# Minibinder substitutions at the surface of a DUF4340 domain-containing protein

A loop tryptophan is the most distinctive residue of the site examined here, which also contains isoleucines, phenylalanines and many acidic side chains. The target is a DUF4340 domain-containing protein from Bacteroidota, possibly a single domain of it, and its partner is an 86-residue minibinder with strands and two helices. All structures and binding effects described here are computed, and none is measured.

Target sequence: MKYFLTCILILLMQEVNSQIKAVTEKGDTIYVYDNGTWSFELLDELPDDSDELNFLSDVLVPDTIAQHFLVPGNATKEVSDARGMFTIRYDENKWRRVPPATLNEEADFAFQAKETDIWSIVIAEEITISPDKLFLIAKNTMKERIGYEPKVIKTEVRTVNGSEVVRGVLLAEFSGITFIFDTYYFSNDLGSVQFTTYTSDKIWERNEDLILELLNGFIGN

Starting binder sequence: NRETQILDDDFENGAYLRIEIEVDPDAPLDSGVGDTVTVEVNFEGLTPDQVLFLIAKVLEFMRDGKFTNGAGKVLKEIIRELESKL

Predicted starting complex, target first:
Amino acid sequence: MKYFLTCILILLMQEVNSQIKAVTEKGDTIYVYDNGTWSFELLDELPDDSDELNFLSDVLVPDTIAQHFLVPGNATKEVSDARGMFTIRYDENKWRRVPPATLNEEADFAFQAKETDIWSIVIAEEITISPDKLFLIAKNTMKERIGYEPKVIKTEVRTVNGSEVVRGVLLAEFSGITFIFDTYYFSNDLGSVQFTTYTSDKIWERNEDLILELLNGFIGN
Amino acid sequence: NRETQILDDDFENGAYLRIEIEVDPDAPLDSGVGDTVTVEVNFEGLTPDQVLFLIAKVLEFMRDGKFTNGAGKVLKEIIRELESKL
């Protein structure tokens, strides 16, 4: 009863909009609104609870990175998934393993940088979910936790040790600190993996190479 | 006595998912012997964010309960049904 009346009021309030109509290379119609927050949405002005296409419009088109990335030469220490889905090789002079539950109860592995405040967790699932959908799930989970949409800094498709991964970089604030979550998403017939690092935005800017050295130690089967 | 684990999420728009799993604690872990899985759903009107939220909740539930094989197959089917709505 209550939700029915609310839906009717929302629909009645959608009558006056300013929009620009465009057509994509595939022939899909895109509506651009002058409110700035709804560019390329197919809806008029106000989203309702039955939006069926907004999830696709919220995913940035990833930048495909032509370079292939390999395990760094000094990444000689190794941890392997118990089901043989993946292996991570890392440089133990730069990273230490930590008990995963101290960082995240769902993590299978965790790392901490030795010389700066960077943390890492690995979460594996037994169900295969495509990397782009994994990114959407992770972004929405963060939105539910912080109460607002986290900012997407970049989305890339990379080839890492012969495997395709999606790299998603999210910005969010926790306890007054701006964090960057830099994640490789991977899936195969055995399941799905999120390999995440997180630190402050300033540390990330200074240490992206160190972070990518860890992430590029990921070996999918 | 059977052990019961419950996932129960509902939304103001009337969509909901309730999963109740009753297992025999003396049976082999997730063997399917004597397991009872009850699923009550209304996915009508789910928004994309609600679909993503429910997928995350079912994944967490499956991991926390260590539901593999038996009841785990039902949970994976629910995830695939939710995924089909993305």

Each trial alters the parent sequence, meaning the best design up to that point, and is judged against it. Substitutions always refer to the binder.

## Trial 1: D64R

With D64R, predicted binding improves greatly. The aspartate on helix 1 has no stable contact with the target, whereas the arginine lies against target E106 and forms a salt bridge with it. The binder also shifts, bringing its L59 against target I129. A long, positive side chain probably suits this acidic loop better than a short, negative one. D64R is carried forward.

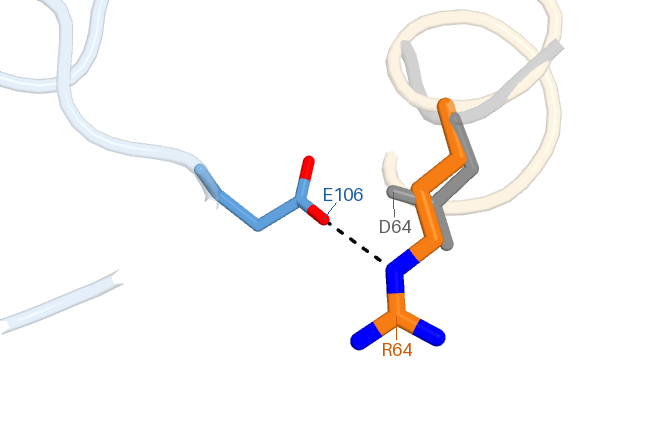
D64R beside target E106, with the old binder overlaid on the new pose, the old side chain in gray, the new one in orange and the target residue in blue. The close-ups each come from a single predicted structure, whose polar contacts are dashed; the description keeps to bonds found in a majority of the models.

## Trial 2: L52Q

Within the binder, the L52Q substitution sharply decreases predicted affinity for the target. L52, on helix 1, nestles among target F55, L136, I137 and N140. The glutamine variant cannot be placed reliably, so its contacts are unknown, but a polar amide is probably a poor match for this largely hydrophobic patch. L52 is retained.

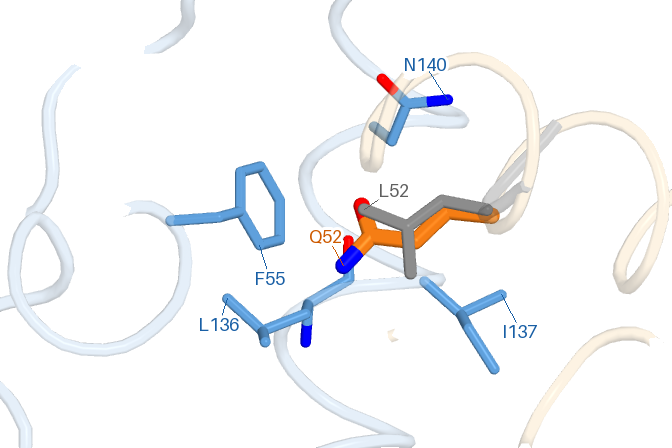
L52Q overlaid on the parent pose, with target F55, L136, I137 and N140.

## Trial 3: D35K+L86Y

The model indicates that D35K+L86Y severely weakens the interface. Both positions lie in binder loops, where D35 grazes target N35 and G36 and the terminal L86 rests on target K133. The variant has no dependable binding arrangement. Either the charge reversal or the bulkier ring could be responsible, and neither is kept.

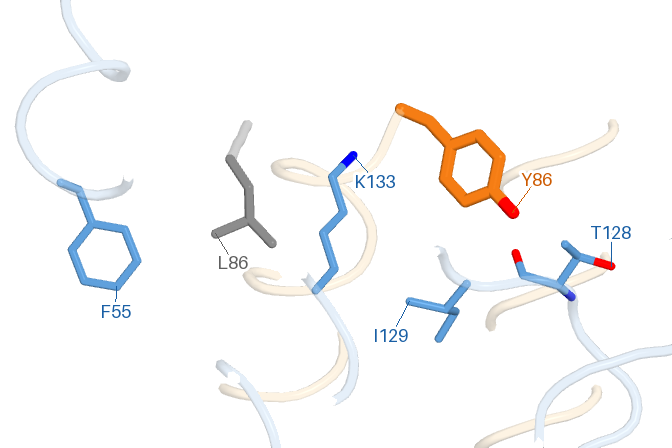
L86Y overlaid on the parent pose, with target F55, T128, I129 and K133.

## Trial 4: R64K+V74P

Relative to the parent sequence, R64K+V74P is predicted to be highly detrimental to binding. In the parent, R64 on helix 1 pairs with target E106, and V74 on helix 2 sits against target T37 and W38. The variant's placement is uncertain. Lysine preserves the positive charge, while proline removes a backbone hydrogen-bond donor and can distort a helix. V74P is therefore the likelier cause, although it is not tested alone. The pair is discarded.

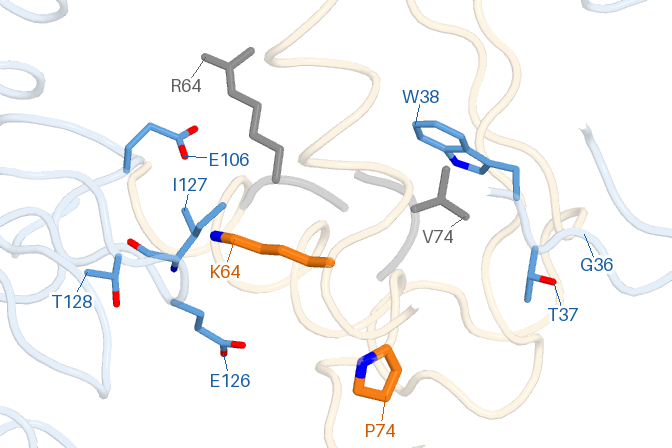
R64K+V74P overlaid on the parent pose, with target residues including T37, W38 and E106.

## Trial 5: R63V

Should R63V be adopted, the target is expected to be held far more weakly. From helix 1, R63 lies against target E106, forms salt bridges with E106 and D108, and hydrogen-bonds to the target backbone at E106 and A124. A short, nonpolar valine cannot supply these polar interactions, which plausibly explains why the variant finds no convincing pose. R63 stays.

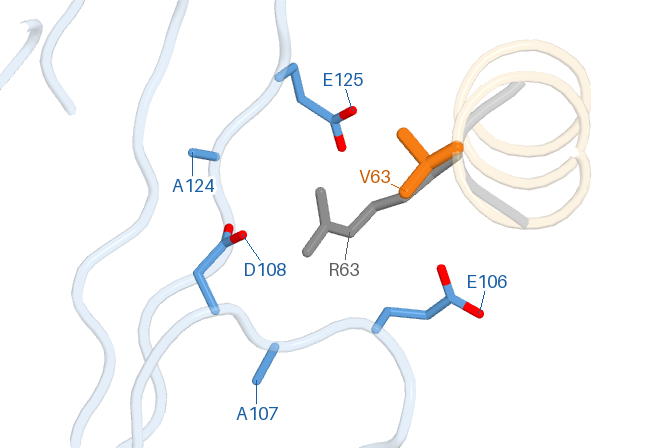
R63V overlaid on the parent pose, with target E106, A107, D108, A124 and E125.

## Trial 6: E44L+L59A

Relative to the parent sequence, E44L+L59A gives a much poorer predicted binder. The binder's loop residue E44 makes no lasting contact, while L59 on helix 1 presses against target E125 and I129. No reliable complex emerges for the variant. Shortening L59 may leave a gap at the interface, but an effect of the new loop leucine cannot be excluded. Both substitutions are dropped.

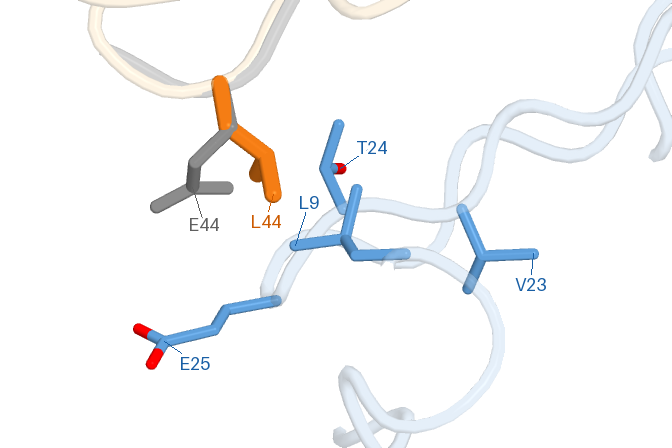
E44L overlaid on the parent pose, with target L9, V23, T24 and E25.

## Trial 7: R63N

With R63N, predicted binding weakens greatly. The arginine's network with target E106, D108 and A124 again gives way to an unresolved pose. Asparagine can form hydrogen bonds, but like valine it is short and uncharged. Together, the variants suggest that this helix 1 position needs reach, positive charge or both. The parent sequence is unchanged.

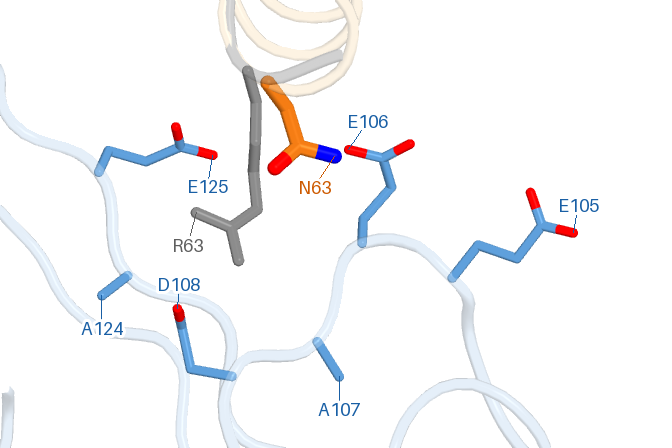
R63N overlaid on the parent pose, with target residues including E106, D108, A124 and E125.

## Trial 8: V39L

Within the binder, V39L leaves computed affinity essentially unaltered. The valine on strand 3 contacts target W38, and after a shift in pose the leucine contacts target I30 instead. Trading one hydrophobic contact for another appears to bring no net gain, and V39 is kept.

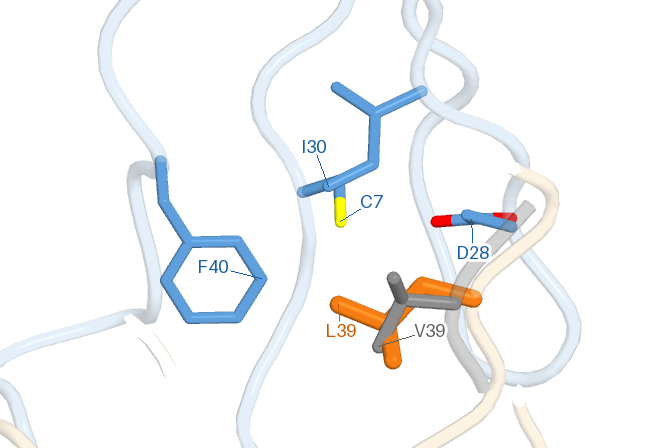
V39L with target C7, D28, I30 and F40, the old binder overlaid on the new pose.

## Trial 9: G72K

The model indicates that G72K strengthens the interface. The glycine on helix 2 has no persistent contact, whereas the lysine forms a salt bridge with target E126. As the pose adjusts, binder V39 meets target I30 and binder V41 meets target F40. In exchange, binder K76 loses its bridge to target E126, and binder R63 no longer packs against target E106. The benefit may reflect both the new charge pair and the added strand contacts. G72K joins D64R in the parent sequence.

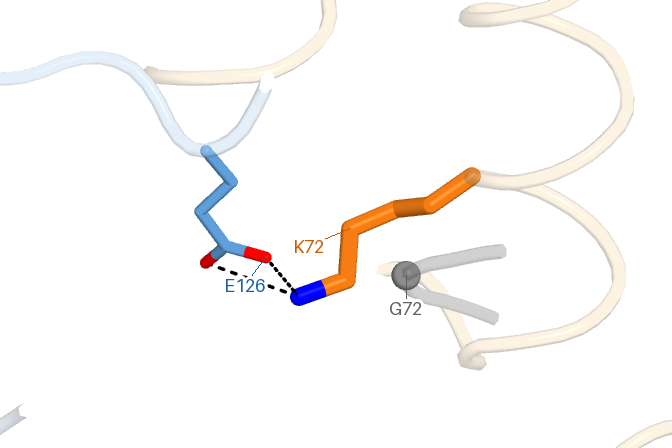
G72K beside target E126.

## Trial 10: R64K+K85H

R64K+K85H is predicted to be roughly neutral for binding, relative to the parent sequence. In a shifted pose, K64 still lies against target E106 but lacks the arginine's salt bridge. Position 85 on helix 2 has no stable contact as either lysine or histidine. That particular bridge thus seems dispensable here while position 64 remains long and positive. The result also adds to the suspicion of V74P in trial 4, although the parent differs. Neither substitution is adopted.

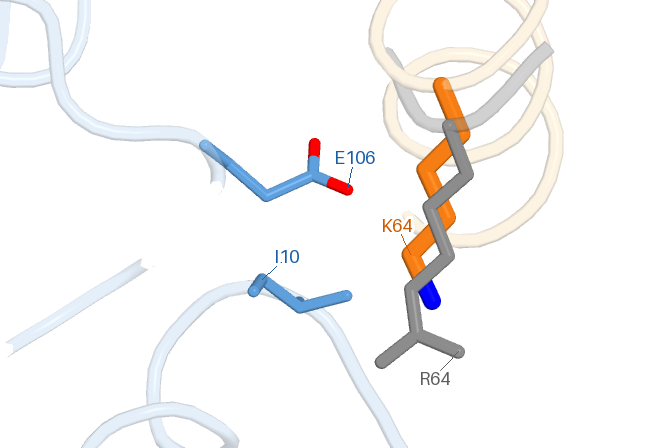
R64K with target I10 and E106.

## Trial 11: E77K+R80Y

Should E77K+R80Y be adopted, the target is expected to be held more weakly. Both positions are on helix 2, and although the pose moves, position 77 contacts target W38 before and after. Y80 preserves the arginine's contact with target I127 but loses its hydrogen bond to the backbone of target T128. That loss is a plausible cause, though the trial does not separate the substitutions. The parent sequence stands.

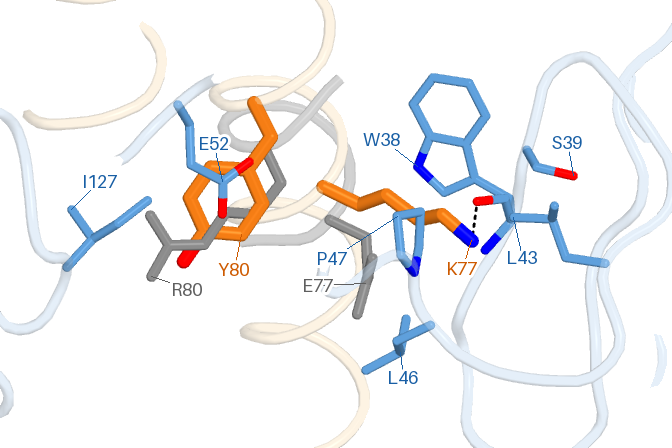
E77K+R80Y with target residues including W38, E52 and I127.

## Trial 12: V33W

Relative to the parent sequence, V33W gives an approximately equivalent binder in the model. The loop valine has no regular partner on the target, and even the much larger tryptophan only brushes target N35 and G36 as the pose shifts. The ring probably buries too little surface to matter, and it is not carried forward.

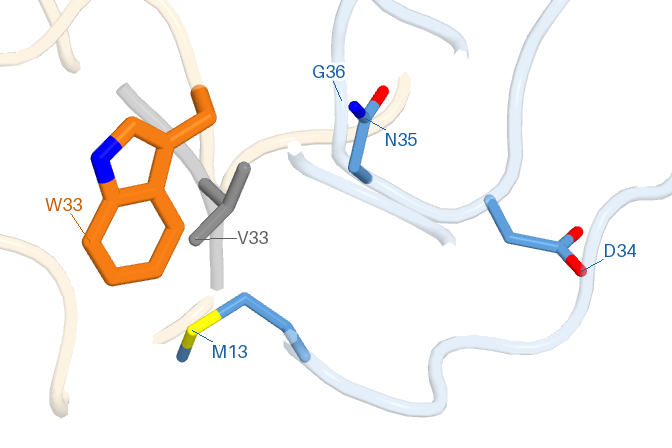
V33W with target M13, D34, N35 and G36.

## Trial 13: D10A+R18Y

With D10A+R18Y, predicted binding holds about steady. Position 10 on strand 1 makes no sustained contact in either form. On strand 2, R18 sits near the similarly charged target K2, and tyrosine removes that pairing without adding a contact. The binder moves, separating its V41 from target F40 and its E77 from target W38. Reduced repulsion may offset the lost packing. The pair is not retained.

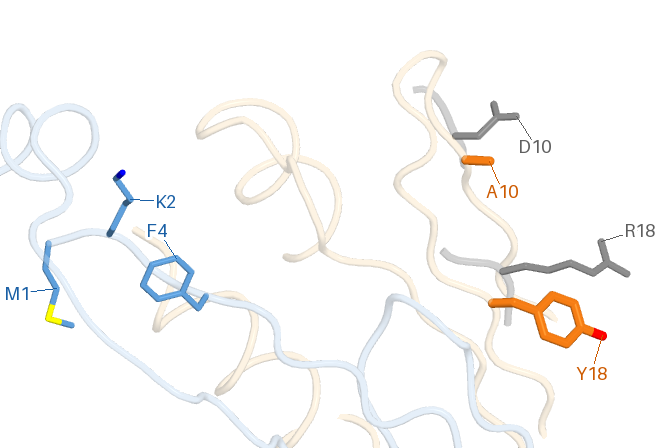
D10A+R18Y with target M1, K2 and F4.

## Trial 14: F53S+E60K

Within the binder, F53S+E60K increases predicted affinity. On helix 1, F53 rests against target E144, whereas serine hydrogen-bonds to it. Further along, E60 places a negative charge near target E106, whereas lysine packs against that residue. The pose shifts, and binder R64 gains a salt bridge with target E105. Both substitutions plausibly give a target glutamate a more compatible neighbour, so neither can be credited alone. Both enter the parent sequence.

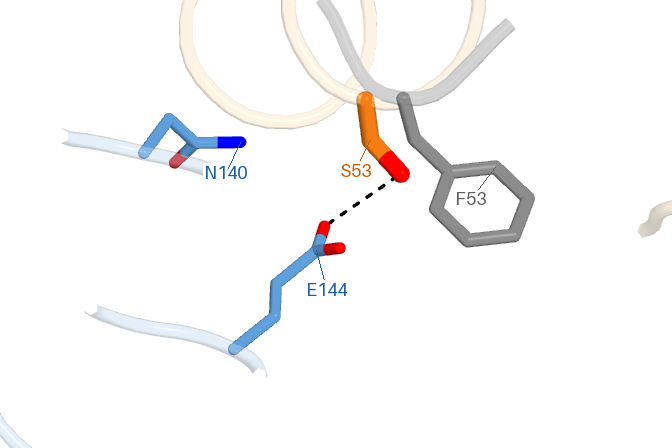
F53S with target N140 and E144.

## Trial 15: V39F+M62E

The model indicates that V39F+M62E weakens the interface. On strand 3, V39 has a marginal contact with target I30, and phenylalanine holds no stable one. On helix 1, M62 skims target I127, while glutamate brings negative charge close to target E125 and E126. In the altered pose, binder L59 gains contact with target I127, but binder K76 leaves target E126, and binder R80 loses both its packing against target I127 and its hydrogen bond to T128. Repulsion is a reasonable explanation, although V39F may contribute. Both are rejected.

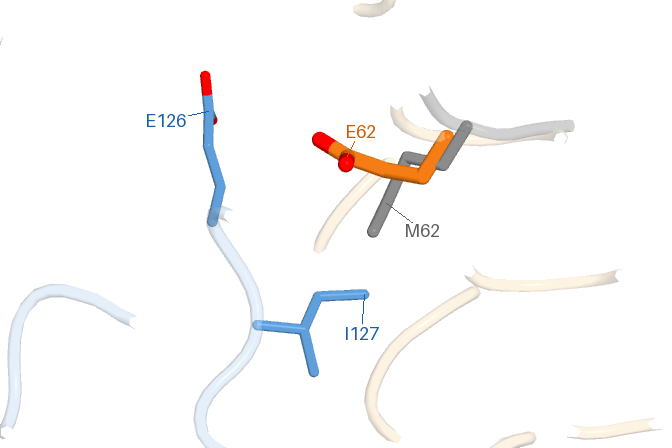
M62E with target E126 and I127.

## Trial 16: P48E+E77K

Relative to the parent sequence, P48E+E77K is expected to be about neutral for binding. P48 on helix 1 contacts target F55, and E77 on helix 2 lightly touches target W38. Neither replacement keeps a steady contact, but binder K72 settles against target E126 as the pose changes. The lost contacts appear to be minor or compensated, and the pair is not adopted.

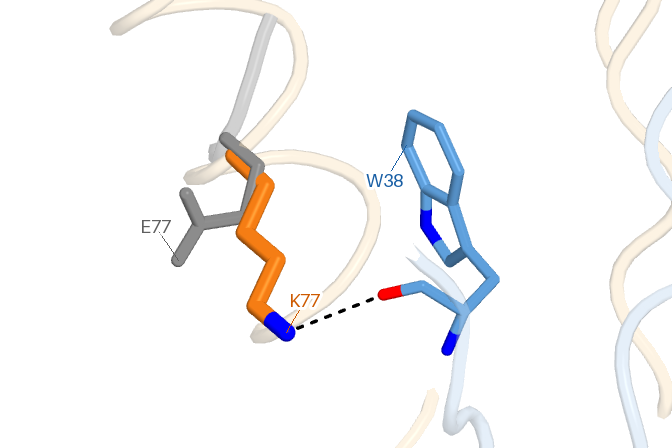
E77K beside target W38.

## The resulting design and the target's preferences

The best design carries F53S+E60K+D64R+G72K. It is predicted to bind far better than the starting sequence, and its interface is modelled with confidence.

Final binder sequence: NRETQILDDDFENGAYLRIEIEVDPDAPLDSGVGDTVTVEVNFEGLTPDQVLSLIAKVLKFMRRGKFTNGAKKVLKEIIRELESKL

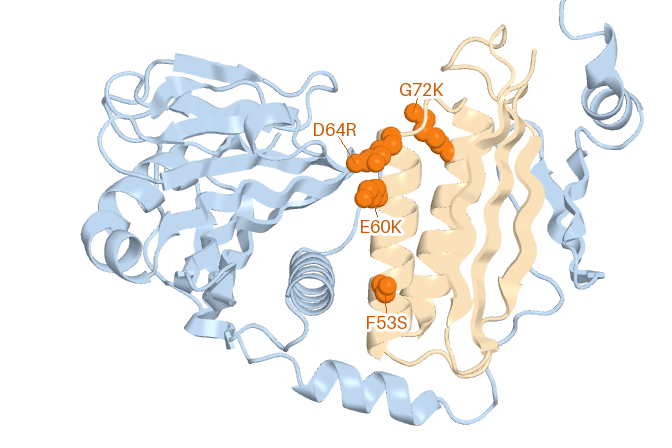
The whole final complex, with the target in pale blue, the binder in pale orange and the side chains that differ from the start as orange spheres.

The predictions favor hydrophobic packing flanked by positive charge. On helix 1, binder L52, I55 and L59 cover a patch formed by target I129, L136 and I137, with the clearest evidence for leucine at position 52. Binder V74 and I78 meet target W38, binder V41 and F43 meet target F40, and binder I79 meets target I127, although most of these positions are untested.

Long, positive side chains are favored at binder positions 60, 63, 64 and 72, facing target E105, E106, E125 and E126. Arginine is the best of the residues tried at 63, while 64 appears to accept lysine. The modelled interface also uses hydrogen bonds from binder S53 to target E144 and from binder R80 to the backbone of target T128. Acidic residues fit where the target offers lysine, with binder D49 pairing with target K143 and binder E83 with target K133.

The predictions argue against a polar residue such as glutamine at binder position 52 and against short, uncharged residues at 63. Paired substitutions suggest, less firmly, avoiding alanine at 59, glutamate at 62, proline at 74, tyrosine at 80 and the combination D35K+L86Y. Extra bulk at the peripheral positions 33 and 39 brings no predicted benefit.